Student: The target is a DUF3077 domain-containing protein from an unclassified Pseudomonas.

Target sequence: MEGDDNVGEAKAVTAGELVIILGQYHSAIARLGSGIISLSGALKHSEDVDVKQAADEAWVKLNEFIDCMEGVADGLNALTQKKEA

Starting nanobody, numbered sequentially along its chain: EVQLVESGGGLVQPGGSLRLSCAASGRTDGLLLMGWYRQAPGKGRELVAGIEARYGSTGYADSVKGRFTISRDNAKNTLYLQMNSLRPEDTAVYYCAFLLLERSPFFEYPKRYWGQGTLVTVSS

Structure prediction before any mutation:
Amino acid sequence: MEGDDNVGEAKAVTAGELVIILGQYHSAIARLGSGIISLSGALKHSEDVDVKQAADEAWVKLNEFIDCMEGVADGLNALTQKKEA
Amino acid sequence: EVQLVESGGGLVQPGGSLRLSCAASGRTDGLLLMGWYRQAPGKGRELVAGIEARYGSTGYADSVKGRFTISRDNAKNTLYLQMNSLRPEDTAVYYCAFLLLERSPFFEYPKRYWGQGTLVTVSS
């Protein structure tokens, strides 16, 4: 029983370790999103109609992205709360 | 944290105008976007108008283009929505939102801070 427990458990990532690893990805994605928001803001000043339209379309997609990022952040924060107990 | 306080909602006849205000207080480090959303009964919350924080670019939903104007006060962290030529379909609770790049001890994330909402009713 005990020998199988160690082999059978793909183990030992704590909630804190998951938050660190996944948090790095989340931070990188958040910074990329921040850059895209700024870039689209600059592009909306373009005199080129196609460039402005592309920037407008990006703004629609940014709202969906923000919703997803907030949901993931809530999940990550919940993991830290369980760990701290 | 940032706190948002909305004002200016009310009852107005079709074709009328209202001006919504959103006063922000508290920390706004990392501000990315400011915007107005609305939620009609039985519908999801939708973005109506926004301002990108760095370059000041504005964007509008197709349904309000040419009728609504979003603006900000340069020094006061106050966001406005001028709503002209109002229609019954503009009836909704309007929410101010600021999007910040937040930092927890563990990671960075975008977070929208919401006001309490202000009701706009357009009725003939």

Tutor: Every structure and binding outcome here is computed rather than measured.

Student: In the first trial, does the binder bind better or worse after leucine 33 to methionine, serine 104 to threonine and glutamate 108 to aspartate?

Tutor: Neither; predicted binding is similar, so the parent sequence stays. In CDR1, Met33 rests against the target's Ile37 and Trp59, as leucine does. In CDR3, residue 104 only grazes the target's Asn77 either way. The shorter Asp108 stops packing against the target's Arg31 but keeps the salt bridge to it, along with a backbone hydrogen bond to Ser27.

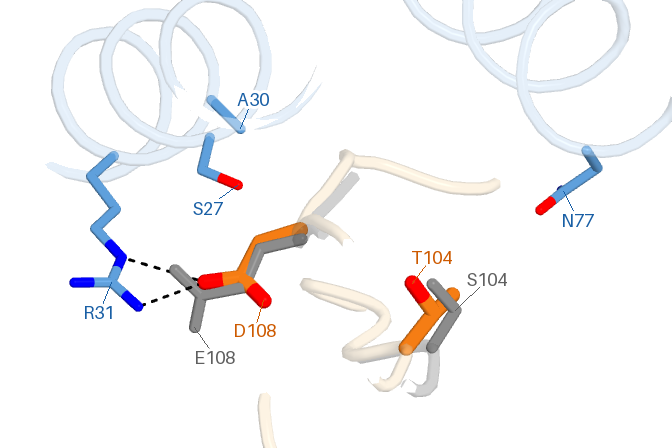
Glutamate 108 to aspartate and serine 104 to threonine near the target's Ser27, Arg31 and Asn77, with old side chains gray, new ones orange and target residues blue. These views use one predicted model apiece and draw its polar contacts as dashes; some don't hold up in repeat predictions, and the text doesn't count them.

Student: Is arginine 112 to lysine, in CDR3, a gain or a loss for binding?

Tutor: A predicted loss, so arginine stays. It forms salt bridges with the target's Asp67 and Glu70, hydrogen bonds to Asn63 and packs against Ile66 and Glu70. Lysine keeps only the Asp67 bridge and a backbone hydrogen bond to Glu70. Arginine's broad guanidinium group probably reaches more partners at once in this parent sequence.

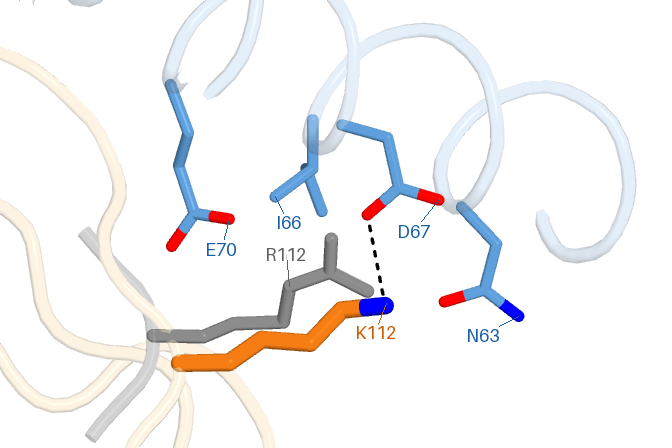
Arginine 112 to lysine beside the target's Asn63, Ile66, Asp67 and Glu70.

Student: Suppose I'm considering ordering phenylalanine 107 to isoleucine. Does it bind better or worse than the parent sequence?

Tutor: Worse; predicted binding drops, and we keep phenylalanine. This CDR3 ring lies against the target's Val19, Gly23, His26, Ala73 and Leu76, while isoleucine reaches only Gly23 and Leu76. The binder's neighboring Phe106 also loses contact with Val19. A smaller, branched side chain seems unable to cover this patch.

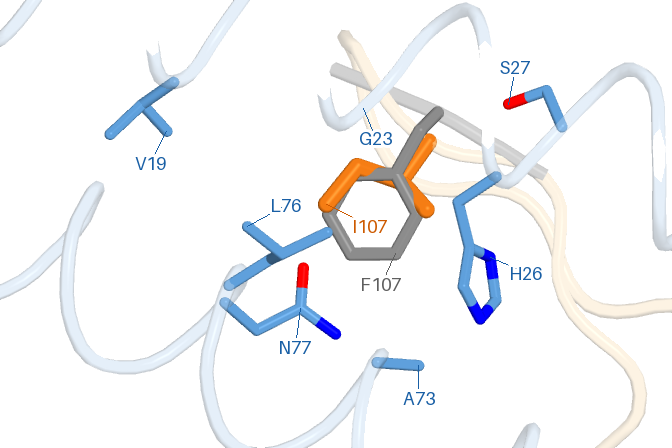
Phenylalanine 107 to isoleucine among the target's Val19, Gly23, His26, Ala73 and Leu76.

Student: Is glycine 50 to phenylalanine, in CDR2, likely to strengthen binding?

Tutor: No, it is predicted to be neutral and isn't carried forward. Glycine hardly reaches the target's Trp59, whereas the new ring packs against it. The contacts don't explain why that brings no benefit.

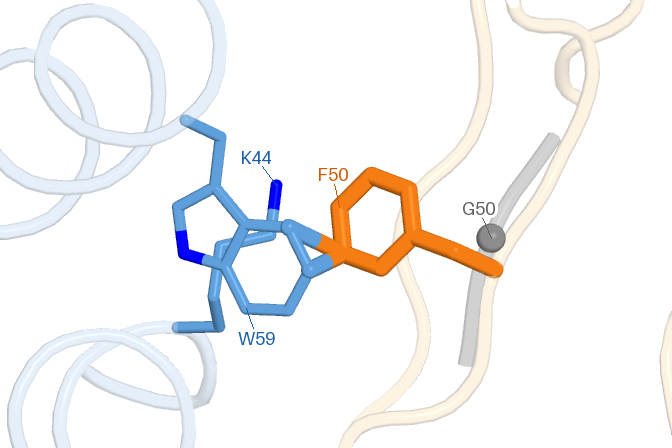
Glycine 50 to phenylalanine near the target's Lys44 and Trp59.

Student: Does serine 57 to glycine, also in CDR2, make a better or a worse binder?

Tutor: A far better one, by prediction, and it becomes the parent sequence. Serine packs against the target's Gly41 and Lys44 and hydrogen bonds to the Gly41 backbone. Glycine gives up that packing and bonds to Gly41 backbone to backbone, while the binder's Tyr55 loses its Gly41 contact. Having no side chain may let the loop settle more comfortably against the helix.

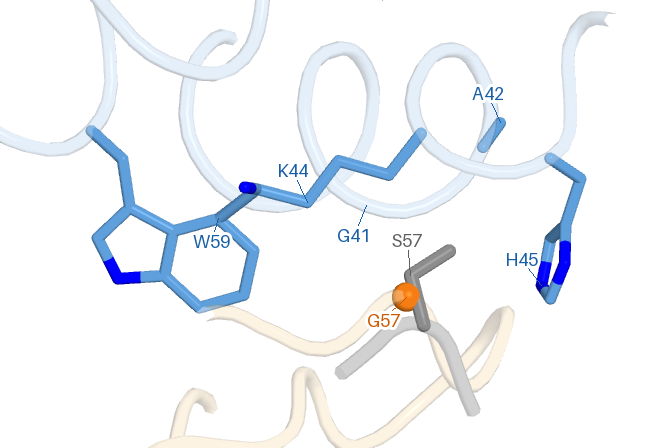
Serine 57 to glycine beside the target's Gly41, Lys44 and His45.

Student: Is binding better or worse after serine 104 to proline?

Tutor: Worse, according to the model, so serine stays. Its faint contact with the target's Asn77 disappears, while the binder's Glu108 gains a backbone hydrogen bond to His26. Those changes hardly explain the drop; proline's rigid backbone may constrain CDR3 unfavorably.

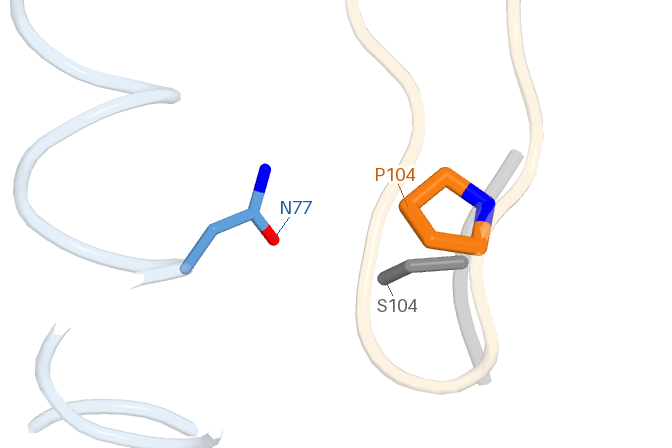
Serine 104 to proline near the target's Asn77.

Student: Would leucine 33 to glutamine be a gain or a loss?

Tutor: Neither, as predicted, and leucine remains. It packs against the target's Ile37 and Trp59, whereas polar glutamine only brushes Trp59, Asn63 and Ile66. The binder's Leu32 also comes off Ile37. Since this costs so little, that packing may not be essential.

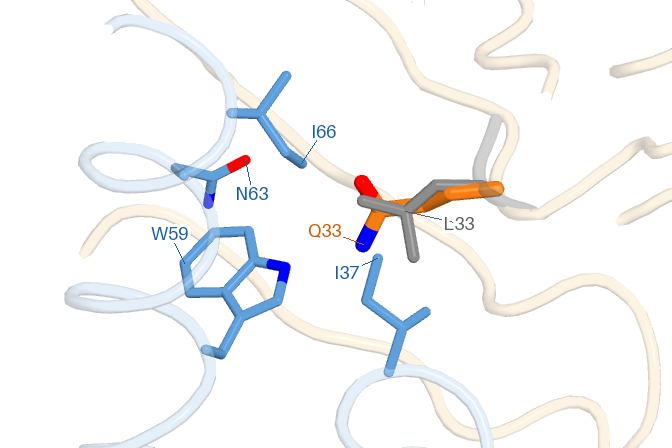
Leucine 33 to glutamine near the target's Ile37, Trp59, Asn63 and Ile66.

Student: If I order lysine 111 to arginine, should I expect better or worse binding than from the parent sequence?

Tutor: Expect about the same, so the parent sequence is unchanged. At this CDR3 position both side chains are positive, and both merely skim the target's Glu70 without forming a salt bridge.

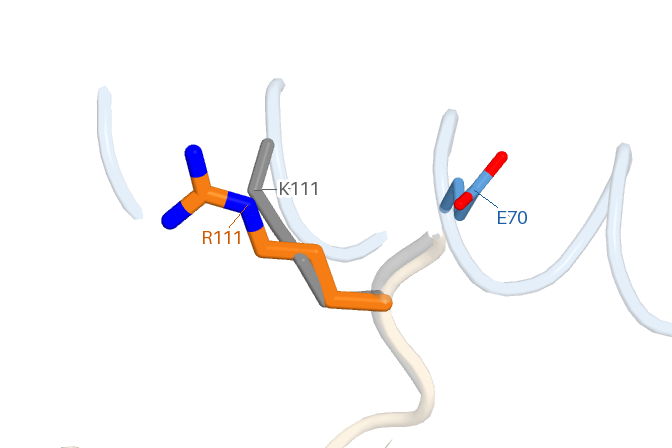
Lysine 111 to arginine near the target's Glu70.

Student: Are tyrosine 55 to phenylalanine, leucine 99 to phenylalanine and phenylalanine 106 to tryptophan together likely to strengthen binding?

Tutor: No, they are predicted to weaken it greatly, and none is kept. In CDR2, Phe55 preserves tyrosine's packing on the target's Ser38 and Ala42 and its backbone hydrogen bond to His45. In CDR3, Phe99 still meets the target's Ile66, and Trp106 adds Val19 to the existing Thr80 contact. These contacts don't account for the loss, and no single substitution can be blamed.

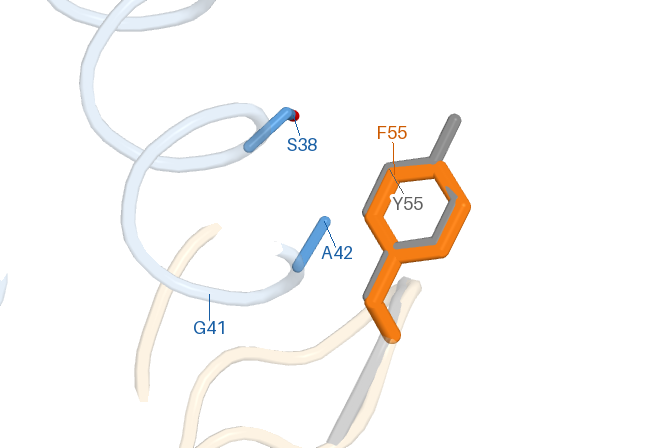
Tyrosine 55 to phenylalanine beside the target's Ser38, Gly41 and Ala42.

Student: Does glutamate 52 to lysine give a better or a worse binder?

Tutor: A far worse one in the prediction, so glutamate stays. From CDR2 it packs against the target's Ile37, Ser38, Gly41 and Trp59, while lysine just grazes Ile37 and Ser38. The binder's Gly57 and Thr58 lose their backbone hydrogen bonds to Gly41 and Lys44, and its Tyr55 leaves Ala42. New contacts appear elsewhere, including the binder's Lys65 with the target's Asp56, suggesting that it shifts. Glutamate has no salt bridge to the target here, so its fit may matter as much as its charge.

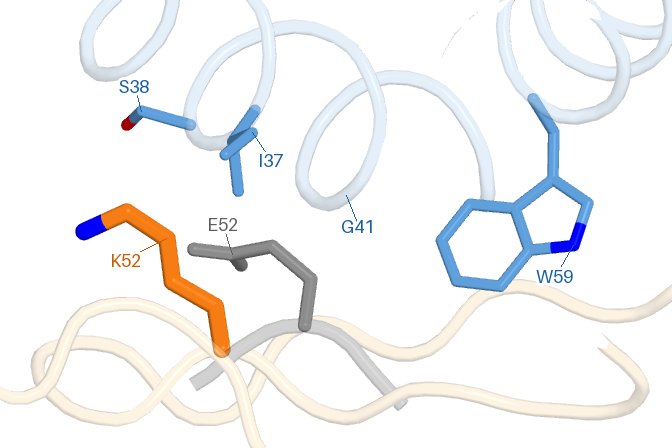
Glutamate 52 to lysine near the target's Ile37, Ser38, Gly41 and Trp59.

Student: Does it bind better or worse after leucine 33 to aspartate, lysine 111 to asparagine and arginine 112 to serine?

Tutor: Worse, the model suggests, and the parent sequence stands. Asp33 trades packing on the target's Ile37 and Trp59 for a hydrogen bond to Trp59, and Asn111 stays marginal. Ser112 hydrogen bonds to the target's Glu70 but loses arginine's packing and its salt bridges to Asp67 and Glu70. Removing positive charge beside these acids is a plausible cause, though this trial doesn't isolate it.

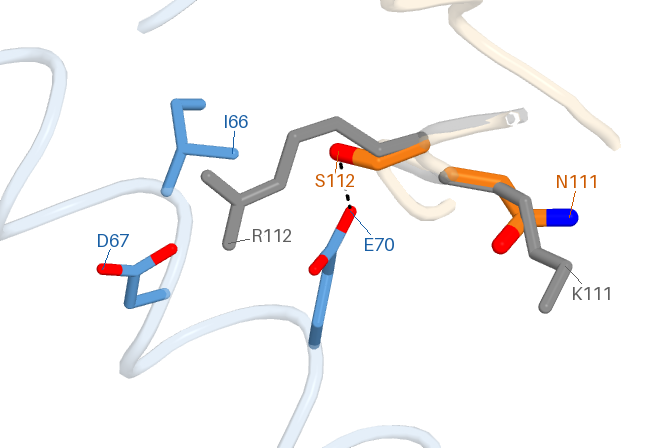
Arginine 112 to serine and lysine 111 to asparagine near the target's Ile66, Asp67 and Glu70.

Student: Is combining tyrosine 55 to isoleucine, phenylalanine 106 to asparagine and phenylalanine 107 to tyrosine a gain or a loss?

Tutor: A large predicted loss, so all are dropped. Ile55 loses the target's Ser38, and Asn106 gives up packing on Thr80 for glancing contacts. Tyr107 keeps most of the ring's packing and hydrogen bonds to the target's Asn77 and the backbone of Ala73. The binder's Gly57 and Thr58 again lose their backbone bonds, so a disturbed CDR2 may contribute.

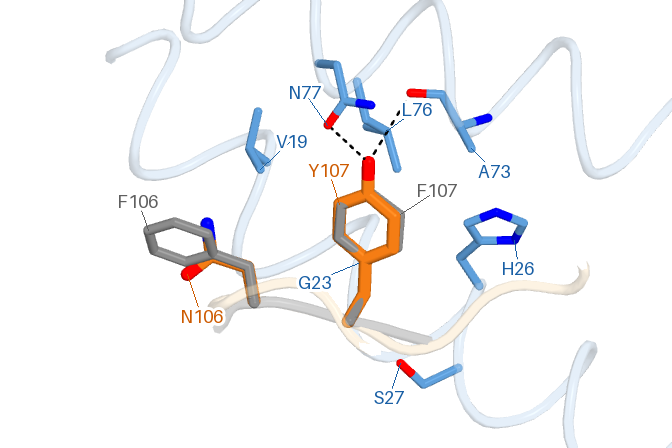
Phenylalanine 107 to tyrosine and phenylalanine 106 to asparagine near the target's Val19, Gly23, His26, Ala73 and Asn77.

Student: I'm weighing a variant with serine 104 to threonine, glutamate 108 to valine and proline 110 to phenylalanine. Is it better or worse than the parent sequence?

Tutor: Better; predicted binding improves, and all three enter the parent sequence. In CDR3, Pro110 packs on the target's Met69, whereas phenylalanine spreads across Ala30, Gly33, Phe65, Ile66 and Met69. Val108 loses the salt bridge to the target's Arg31 but keeps its packing there and its contacts with Ser27. Thr104 still only grazes Asn77. Filling a hydrophobic patch between helices is an attractive explanation, but the credit belongs to the set.

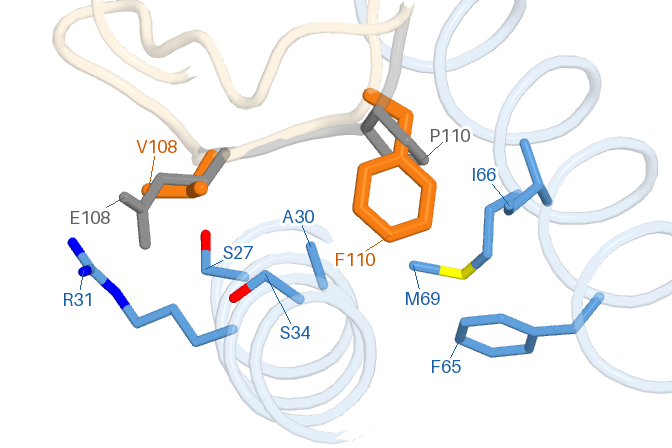
Proline 110 to phenylalanine and glutamate 108 to valine near the target's Ser27, Ala30, Arg31, Phe65, Ile66 and Met69.

Student: In this parent sequence, is arginine 112 to lysine likely to strengthen binding?

Tutor: No, this time it is predicted to be neutral, and arginine stays. Both side chains form salt bridges to the target's Asp67 and Glu70 and pack on Glu70, and lysine adds a backbone hydrogen bond there. Arginine now lacks its earlier contacts with Asn63 and Ile66, which may be why lysine can match it.

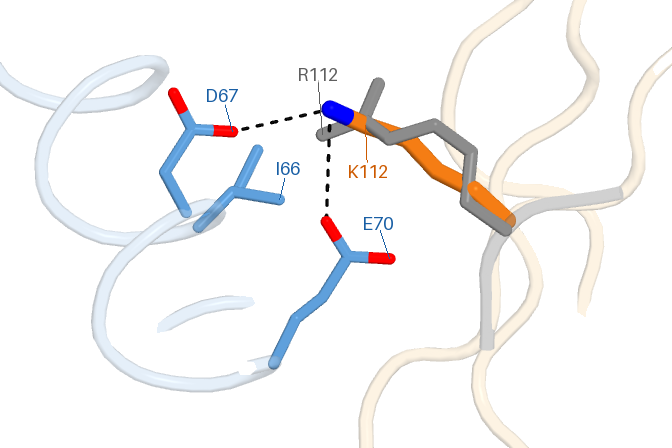
Arginine 112 to lysine beside the target's Asp67 and Glu70.

Student: Does phenylalanine 106 to tyrosine make it a better or a worse binder?

Tutor: Neither; predicted binding is comparable, so phenylalanine remains. Tyrosine keeps the packing on the target's Thr80 and also reaches Val19, but its hydroxyl finds no hydrogen bond with the target.

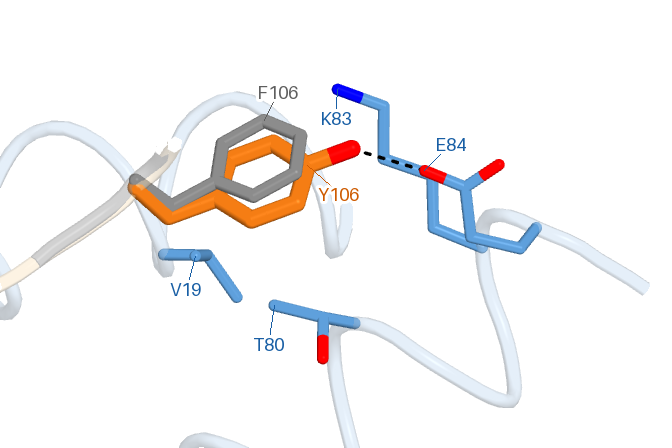
Phenylalanine 106 to tyrosine near the target's Val19, Thr80, Lys83 and Glu84.

Student: Is binding better or worse after glutamate 52 to aspartate, leucine 99 to lysine and phenylalanine 110 to arginine?

Tutor: Far worse, by prediction, and we keep the parent sequence. The model can't place this binder reliably, so its new contacts are unknown. In the parent sequence, Glu52 packs around the target's Ile37, Leu99 meets Ile66 and Phe110 covers the patch by Phe65. Putting charges against those hydrophobic surfaces is probably costly, though shortening residue 52 could also matter.

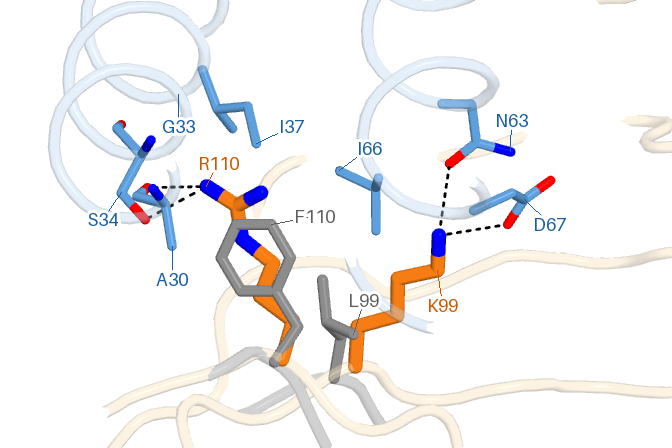
Phenylalanine 110 to arginine and leucine 99 to lysine near the target's Ala30, Gly33, Ile37 and Ile66.

Student: Would glycine 50 to asparagine, phenylalanine 107 to tyrosine and phenylalanine 110 to proline be a gain or a loss?

Tutor: A predicted loss, so none is adopted. Asn50 packs on the target's Trp59 and hydrogen bonds to it and Asn63, while Tyr107 adds hydrogen bonds to Ala73 and Asn77. Pro110 retains the target's Ala30 and Met69 but loses Gly33, Phe65 and Ile66. The added polar bonds may not repay the lost packing, or the tyrosine may itself fit poorly.

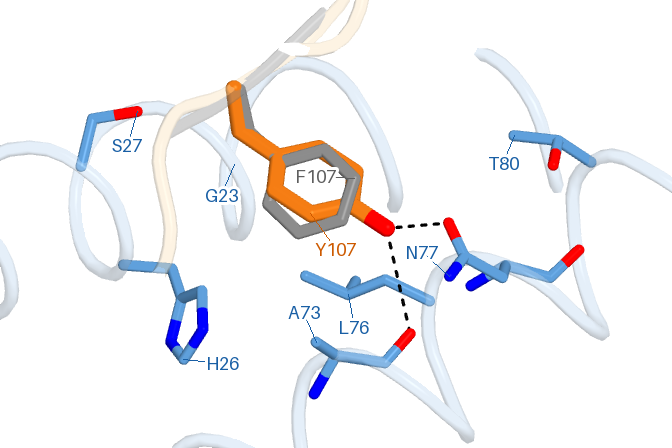
Phenylalanine 107 to tyrosine among the target's Gly23, His26, Ala73, Leu76 and Asn77.

Student: What if I order leucine 33 to valine, glycine 50 to asparagine and phenylalanine 110 to leucine: better or worse?

Tutor: Predicted binding is about the same, and the parent sequence stays. Val33 keeps the target's Trp59 but loses Ile37, and Asn50 again bonds to Trp59 and Asn63. Leu110 covers less than phenylalanine, though it holds the target's Ile66 and Met69. A ring there appears dispensable, at least alongside these other substitutions.

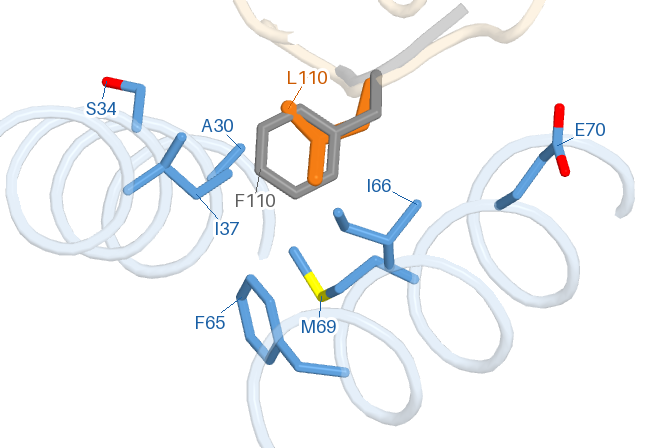
Phenylalanine 110 to leucine near the target's Ala30, Phe65, Ile66 and Met69.

Student: Is phenylalanine 106 to methionine likely to strengthen binding?

Tutor: No, it is predicted to be neutral, so phenylalanine stays. Methionine packs on the target's Thr80 just as the ring does, suggesting that a sizeable nonpolar side chain is enough.

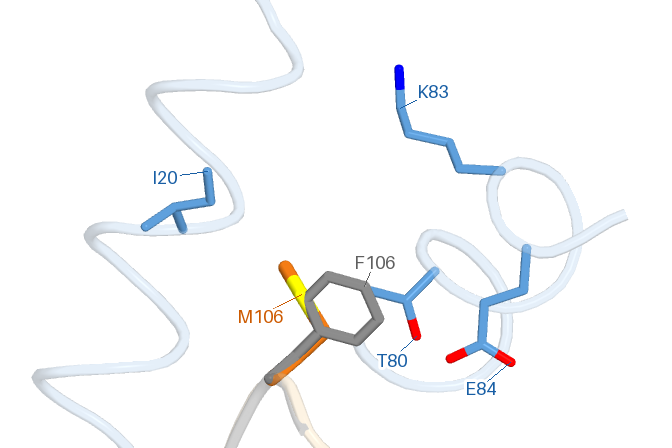
Phenylalanine 106 to methionine near the target's Ile20, Thr80, Lys83 and Glu84.

Student: Which design is best overall?

Tutor: The one carrying serine 57 to glycine, serine 104 to threonine, glutamate 108 to valine and proline 110 to phenylalanine. It is predicted to bind far better than the starting nanobody, with a confidently modelled interface.

Final sequence: EVQLVESGGGLVQPGGSLRLSCAASGRTDGLLLMGWYRQAPGKGRELVAGIEARYGGTGYADSVKGRFTISRDNAKNTLYLQMNSLRPEDTAVYYCAFLLLERTPFFVYFKRYWGQGTLVTVSS

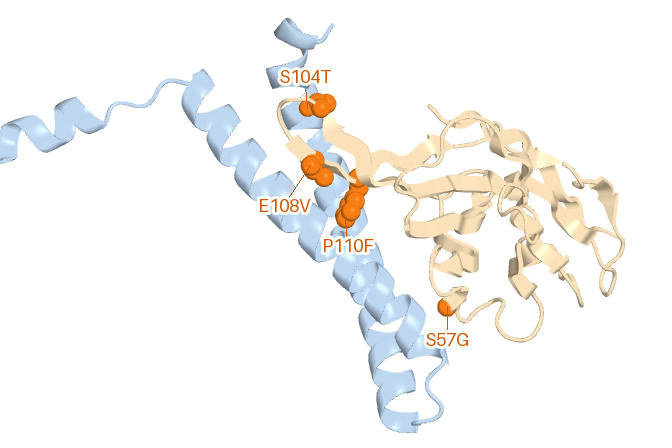
The whole final complex, with the target pale blue, the binder pale orange and side chains that differ from the start as orange spheres.

Student: What does this target want from a binder?

Tutor: The predictions favor a CDR2 that lies close along the target's helix from Ile37 to His45, with glycine at binder position 57 for backbone bonding and glutamate at 52. Tyr55 is worth keeping, although it is only ever changed alongside other residues.

In CDR3, they favor phenylalanine at 107 against the target's Gly23, His26, Ala73 and Leu76, and a large hydrophobic residue at 110 against Ile66 and Met69. Position 112 suits a positive side chain facing the target's Asp67 and Glu70, with arginine the safer choice. Binder positions 33, 50, 106 and 111 accept some variety, and 108 can do without its salt bridge.

They disfavor lysine at binder position 52, proline at 104 and isoleucine at 107. Less certainly, they warn against charges at 99 and 110. Extra contacts or hydrogen bonds alone are no assurance of better predicted binding.